# Fitting a nanobody to ribonuclease VapC9

This site on the archaeal ribonuclease VapC9 posed a problem of mixed chemistry. Nonpolar and aromatic side chains on its helices lay beside charged residues, so a binder had to cover greasy surface without stripping water from polar groups and leaving them unpaired. Binding was never measured, and all structures and outcomes here were computed.

Target sequence: MKKILLDANFLLLPFESKLDLFGEIERIVGEPHSFFTTKSVKLELERFADLKNKKAVAAGCALSYLLPKIALIEDAGYADDSLFALAKKEKFIVCTNDAGLRSRLRAEKIPTIIMRNHKLALL

Starting nanobody: QVQLQESGGGLVQAGGSLRLSCAASGSTSSIVFTGWYRQAPGKQRELLASIWSNGNKKYADSVKDRFTISRDNAKNTVYLQINSLKPEDTAVYYCNSYTYSRESPLTEYWGQGTQVTVSS

Backbone model:
């Protein structure tokens, strides 16, 4: 069972673009898997939802539509640091486009899903 | 496609109440968010209240004690009950909705607005 760990911006993708997030991850992972995110990512989405723009609506949709369907891991501190620490401690595939987080994950050879040219890719 | 039509505005004395309606037609099952905004002359449009498809509601701090948002799914209509009205509530009130589906990203729709005028 593969474990997929989603950052905040990946949770916005279904609402900001024409992307079937779960379907595309199923396609590129190709085996049984479960979706996870963290409390710190949820808090980041809640802060986005208080803004007055399309991102705020996307964040509200992610909180309403996606979060009930994915497992929430309790954590503390800054979201990127927590995601990295979890991925080092346990076998996660991390979904992120953040350059800093991607660099840290690559240095530890942690598999990463990115969005490139409107498609998801496993690194 | 979604079309939004506001109604229920008008002239009311201070302290009075109005119930604004936002009737949606078209592809209404894809609506994920409806918000009520207002815009007074010379001011920016401000979000007053919103309701998500899961029933979650939010209110601006300035109105949360006086305004109530609700939805009637059978009529595809979102209501804004506006109580204890003050002259400063005078504005055009707009309904906004976003739609979403696997086939289409978030798409924004606006109604044409309904005037609320509060006399002293």
């Amino acid at each position: 069972m593969k474990k997929i760990l989603l950052d905040a911006n990946f949770l916005l993708l279904p609402f900001e673009s024409k992307l079937d997030l779960f379907g595309e991850i199923e396609r590129i992972v190709g085996e049984p898997h479960s979706f996870f995110t963290t409390k710190s990512v949820k808090l980041e989405l809640e802060r986005f939802a208080d803004l007055k723009n399309k991102k705020a609506v996307a964040a509200g949709c992610a909180l309403s539509y996606l979060l009930p369907k994915i497992a929430l891991i309790e954590d503390a501190g800054y979201a990127d640091d927590s995601l990295f620490a979890l991925a080092k401690k346990e076998k996660f595939i991390v979904c992120t486009n953040d350059a800093g987080l991607r660099s840290r994950l690559r240095a530890e050879k942690i598999p990463t899903i990115i969005m490139r040219n409107h498609k998801l890719a496993l690194l | 496609q979604v079309q939004l039509q506001e109604s229920g505005g008008g002239l009311v004395q201070a302290g009075g109440s109005l119930r604004l309606s936002c009737a949606a037609s078209g592809s209404t099952s894809s609506i994920v968010f409806t918000g009520w905004y207002r815009q007074a002359p010379g001011k920016q449009r401000e979000l007053l209240a919103s309701i998500w498809s899961n029933g979650n509601k939010k209110y601006a701090d300035s109105v949360k004690d006086r305004f109530t948002i609700s939805r009637d799914n059978a009529k595809n209509t979102v209501y804004l009950q506006i109580n204890s009205l003050k002259p400063e509530d005078t504005a055009v009130y707009y309904c906004n909705s976003y739609t979403y589906s696997r086939e289409s990203p978030l798409t924004e729709y606006w109604g044409q607005g309904t005037q609320v005028t509060v006399s002293s």

Residues were numbered sequentially along each chain, without an antibody numbering scheme. Initially, the binder's CDR1 and CDR2 loops lay mainly against the target helix bearing Val57 and Tyr65, while CDR3 also reached the stretch from Pro14 to Asp20. Each variant was built on and compared with the baseline, the best design up to that point.

## Phe33Tyr, Glu103Asp and Ser104Glu

The Phe33Tyr, Glu103Asp and Ser104Glu variant was predicted to bind less tightly than the baseline. In the starting binder, Phe33 lay against target Val57, Glu103 grazed target Lys18, and Ser104 had no regular partner. The variant could not be placed reliably, leaving the cause unknown, and was dropped.

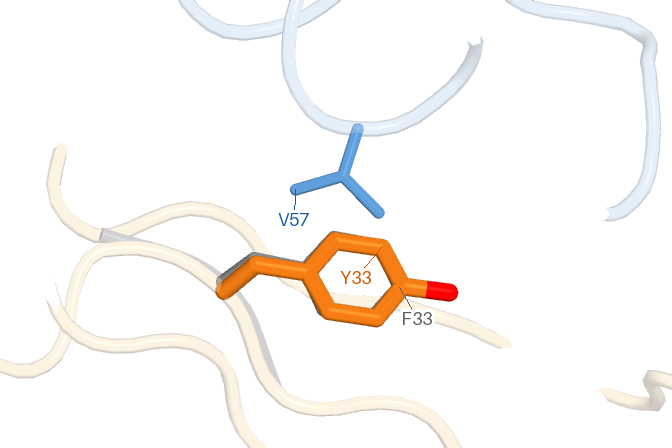
Phe33Tyr is shown beside target Val57, with the old side chain gray, the new one orange and the target blue. Here and below, any dashes link polar atoms that lie close in one sampled model; the text counts only contacts that most of the models share.

## Ser53Ile, Lys57Ile, Tyr100Trp and Pro105Val

With Ser53Ile, Lys57Ile, Tyr100Trp and Pro105Val, the binder appeared in the model to bind more tightly, and it became the baseline. In CDR3, Trp100 kept tyrosine's hydrogen bond to the target Pro14 backbone and its packing against Pro14 and Phe15, and also reached target Tyr65. An indole offers both a hydrogen bond donor and a broader face, which may have helped, although no edit was isolated.

Binder Ile53 gave up serine's hydrogen bond to Tyr65, Ile57 had no stable contact, and Val105 met target Ser17 and Lys18 instead of Glu16 and Ser17. Elsewhere, binder Leu47 reached target Lys52, while Arg102 lost its salt bridge to target Asp20.

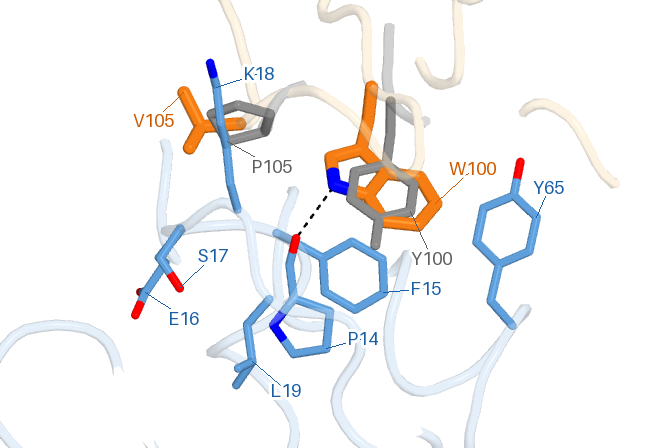
Tyr100Trp and Pro105Val are shown with target Pro14 through Leu19 and Tyr65.

## Ile53Ser, Trp100Tyr and Val105Pro

In the Ile53Ser, Trp100Tyr and Val105Pro variant, predicted recognition was far poorer, so the baseline stood. These reversals left only Lys57Ile from the preceding set, suggesting that it had not delivered the gain alone. Losing tryptophan's reach to target Tyr65 may have mattered, but no dependable complex emerged to show it.

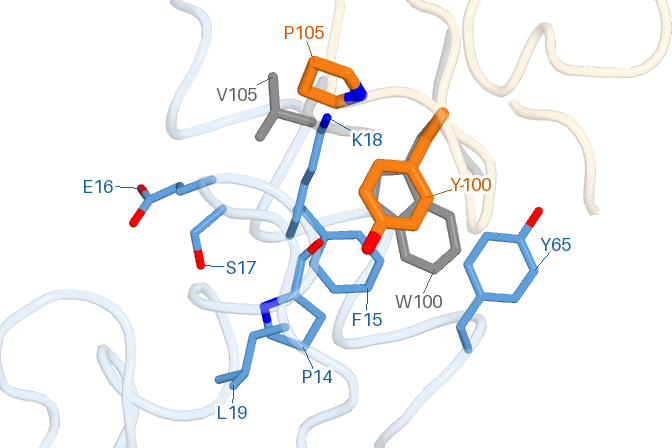
Trp100Tyr and Val105Pro are overlaid on the earlier pose near target Pro14 through Leu19 and Tyr65.

## Tyr98His, Glu103Gln, Ser104His and Leu106Tyr

For Tyr98His, Glu103Gln, Ser104His and Leu106Tyr, computed binding deteriorated sharply, and none was kept. Binder Leu106 had nestled among target Phe15, Lys54, Val57 and Ala58, with a backbone hydrogen bond to Phe15. Binder Tyr98 had covered Lys54 and Val57, whereas positions 103 and 104 only skimmed the target. The edits at 98 and 106 were thus the likelier culprits, though the variant's placement was uncertain.

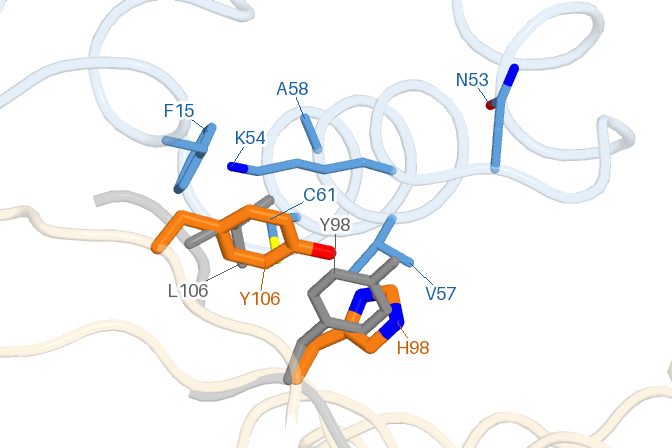
Leu106Tyr and Tyr98His are overlaid on the earlier pose near target Phe15, Lys54, Val57 and Ala58.

## Trp52Ile, Lys58His and Val105Pro

Making Trp52Ile, Lys58His and Val105Pro was expected to improve binding greatly, and all were carried forward. In CDR2, Ile52 kept tryptophan's contacts with target Ala56 and Val57 but released Gly60. Binder His58 replaced a salt bridge to target Asp50 with packing and a hydrogen bond to its backbone, while Pro105 retained target Ser17 but not Lys18.

Nearby, binder Ile53 gained target Cys61, Asn54 gained target Gly60, and Asn56 hydrogen bonded to the target Ala49 backbone. A smaller residue at 52 may have let CDR2 settle closer, but the credit belonged to the edits jointly.

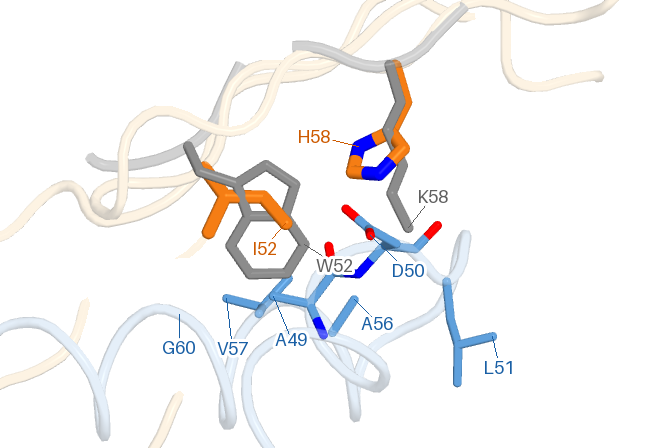
Trp52Ile and Lys58His are shown near target Ala49, Asp50, Ala56, Val57 and Gly60, with the old binder overlaid on the new pose.

## Phe33Tyr

Phe33Tyr left predicted affinity about level and was not adopted. Either ring at this CDR1 position rested on target Val57, and the added hydroxyl found no hydrogen bond partner on the target.

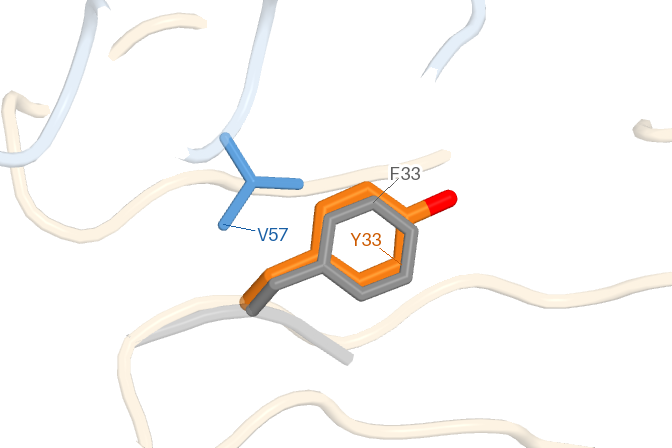
Phe33Tyr is shown with target Val57.

## Glu103Pro

Taken alone, Glu103Pro was predicted to tighten binding, and it joined the baseline. Glutamate had only brushed target Lys18, whereas Pro103 lay against target Asp20 and formed a backbone hydrogen bond with target Leu19. Binder Pro105 also gained target Glu16. Proline restricts the backbone and has no amide hydrogen, so it plausibly held CDR3 with its own carbonyl positioned to accept that bond.

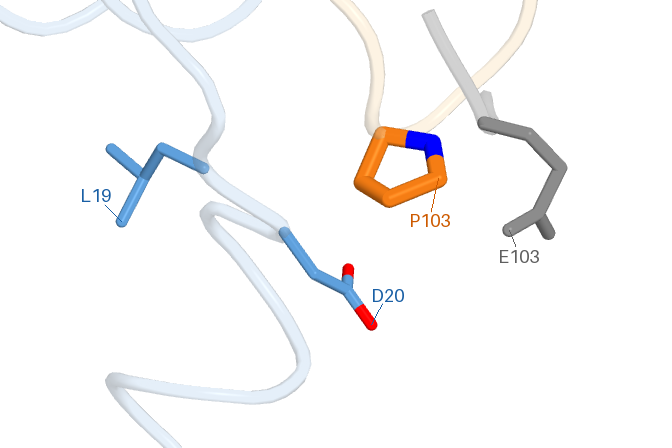
Glu103Pro is shown with target Leu19 and Asp20.

## Val32Trp, Trp100Val and Ser104Ile

With Val32Trp, Trp100Val and Ser104Ile, modelled binding appeared much weaker, and the variant was discarded. Binder Val32 had fitted against target Cys61 and Tyr65, Trp100 had spanned target Phe15 and Tyr65, and Ser104 had been peripheral. No trustworthy arrangement emerged. Crowding at 32 and loss of the ring and its donor at 100 were both possible causes.

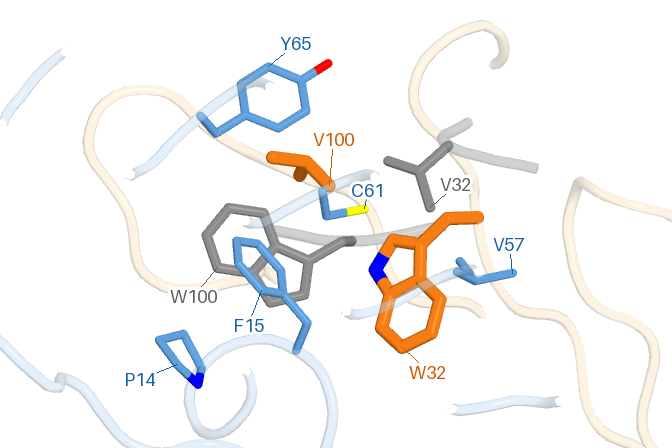
Val32Trp and Trp100Val are shown with target Pro14, Phe15, Val57, Cys61 and Tyr65.

## Ser29Pro, Arg102Ser, Pro105Asn and Leu106Ile

In the Ser29Pro, Arg102Ser, Pro105Asn and Leu106Ile variant, computed recognition was far poorer, and the baseline stayed. In that baseline, Ser29 grazed target Tyr65, Arg102 again formed a salt bridge with target Asp20, Pro105 covered target Glu16 through Lys18, and Leu106 sat beside target Phe15. Charge, backbone flexibility and side-chain branching changed together, and without a reliable structure their effects could not be separated.

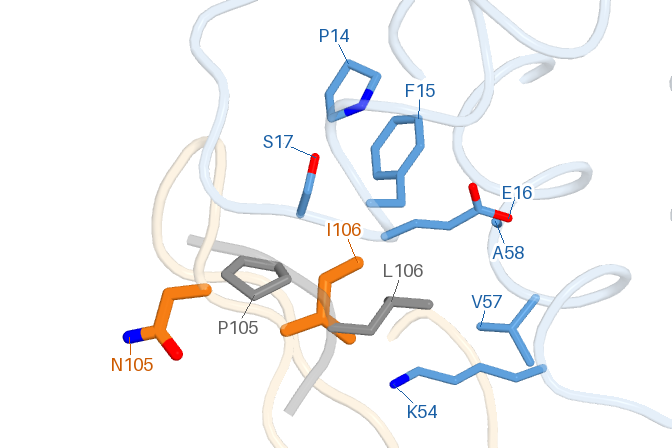
Leu106Ile and Pro105Asn are overlaid on the earlier pose near target Pro14 through Ser17, Lys54, Val57 and Ala58.

## Val32Tyr

For Val32Tyr, predicted binding deteriorated steeply, and valine was retained. The variant had no convincing placement. Valine had sat against target Cys61 and Tyr65, so this single edit suggested too little room there for a large ring.

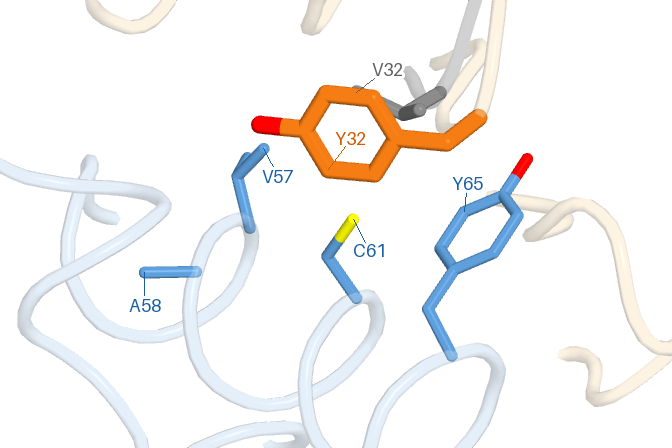
Val32Tyr is shown with target Val57, Ala58, Cys61 and Tyr65.

## Tyr98Trp

Making Tyr98Trp was expected to compromise binding, so tyrosine stayed. Tryptophan met the same target residues, Lys54 and Val57, while binder Pro105 lost target Glu16. The larger ring may have nudged CDR3 aside without finding a new partner.

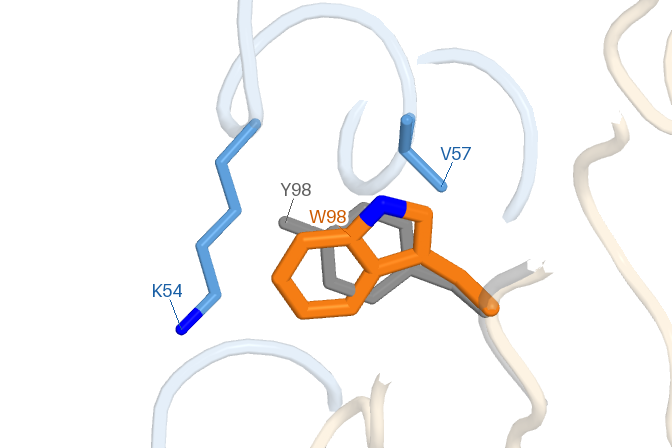
Tyr98Trp is shown with target Lys54 and Val57.

## Ile52Asp

Ile52Asp sent predicted affinity down and was rejected. Aspartate lost isoleucine's packing against target Ala56 and Val57. Binder Ile53, Asn54 and Asn56 also let go of target Cys61, Gly60 and Ala49, respectively, although Asn54 gained a hydrogen bond to target Ser64. Burying a carboxylate against nonpolar surface is costly, which probably loosened CDR2.

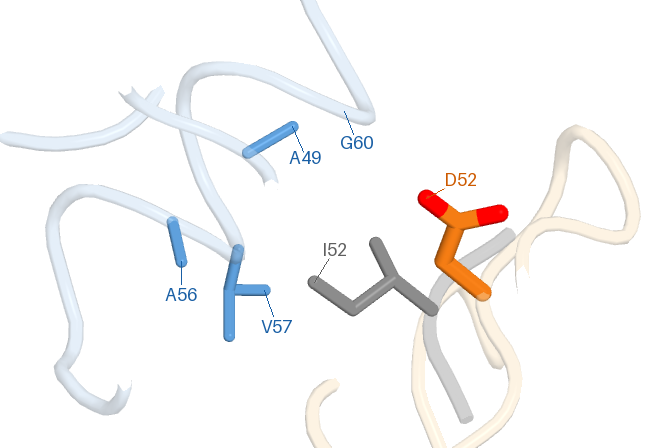
Ile52Asp is shown with target Ala49, Ala56, Val57 and Gly60.

## Phe33Tyr in the Pro103 background

Taken alone on this baseline, Phe33Tyr was predicted to bind more tightly, and it was kept. Tyrosine rested on target Val57 just as phenylalanine had. The same edit had been neutral before Glu103Pro, and the contacts did not explain the difference.

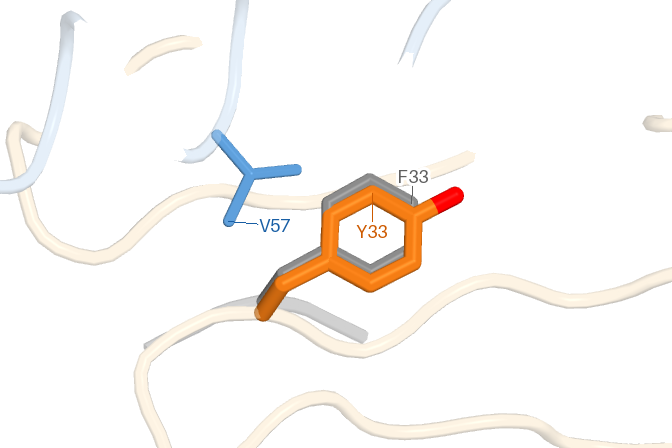
Phe33Tyr is shown next to target Val57.

## Leu106Tyr

With Leu106Tyr, the binder appeared in the model to bind far less tightly, so leucine remained. No credible complex was obtained. The space among target Phe15, Lys54, Val57 and Ala58 probably could not accept a longer, more polar side chain without disturbing the backbone hydrogen bond to Phe15.

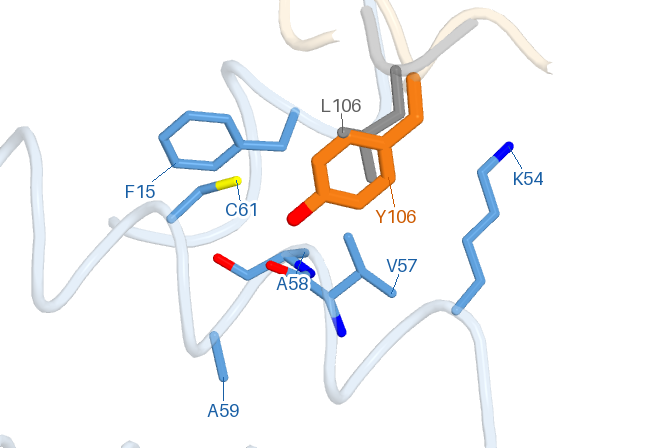
Leu106Tyr is overlaid on the earlier pose near target Phe15, Lys54, Val57 and Ala58.

## Tyr33Trp, Trp100Leu and Pro103Asp

In the Tyr33Trp, Trp100Leu and Pro103Asp variant, predicted recognition was much poorer, and the baseline held. The edits enlarged the ring facing target Val57, removed the donor to target Pro14, and put a negative charge where proline had touched target Asp20. Any could have contributed, and the variant's position on the target remained unresolved.

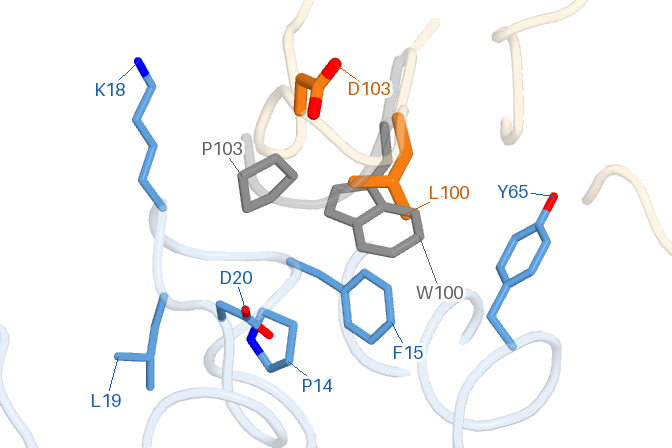
Trp100Leu and Pro103Asp are shown with target Pro14, Phe15, Leu19, Asp20 and Tyr65.

## The resulting design

The best design combined Phe33Tyr, Trp52Ile, Ser53Ile, Lys57Ile, Lys58His, Tyr100Trp and Glu103Pro. Its interface was modelled with confidence, and its predicted binding was far better than that of the start.

Final nanobody: QVQLQESGGGLVQAGGSLRLSCAASGSTSSIVYTGWYRQAPGKQRELLASIIINGNIHYADSVKDRFTISRDNAKNTVYLQINSLKPEDTAVYYCNSYTWSRPSPLTEYWGQGTQVTVSS

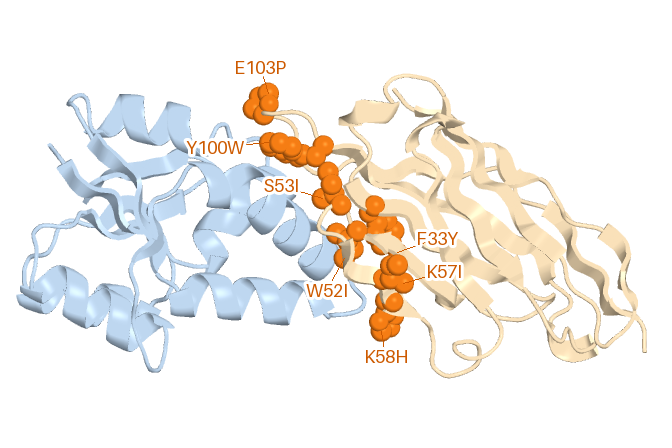
The whole final complex is shown with the target pale blue, the binder pale orange and side chains differing from the start as orange spheres.

## What the predictions favored

In CDR3, the predictions favored nonpolar packing paired with hydrogen bonds to the target's backbone: binder Trp100 to Pro14, Pro103 to Leu19, and Leu106 to Phe15. Position 100 did best with a large aromatic donor, though it was never edited alone, and 103 preferred rigid proline to glutamate.

Along the target helix, the favored binder had compact hydrophobic residues at 32 and 52, with tyrosines at 33 and 98 against target Val57. At the polar edge, binder Asn56 hydrogen bonded to target Ala49 and Asp50, and His58 ended up against target Lys52. The clearest things to avoid were tyrosine at binder position 32 or 106, tryptophan at 98, and aspartate at 52.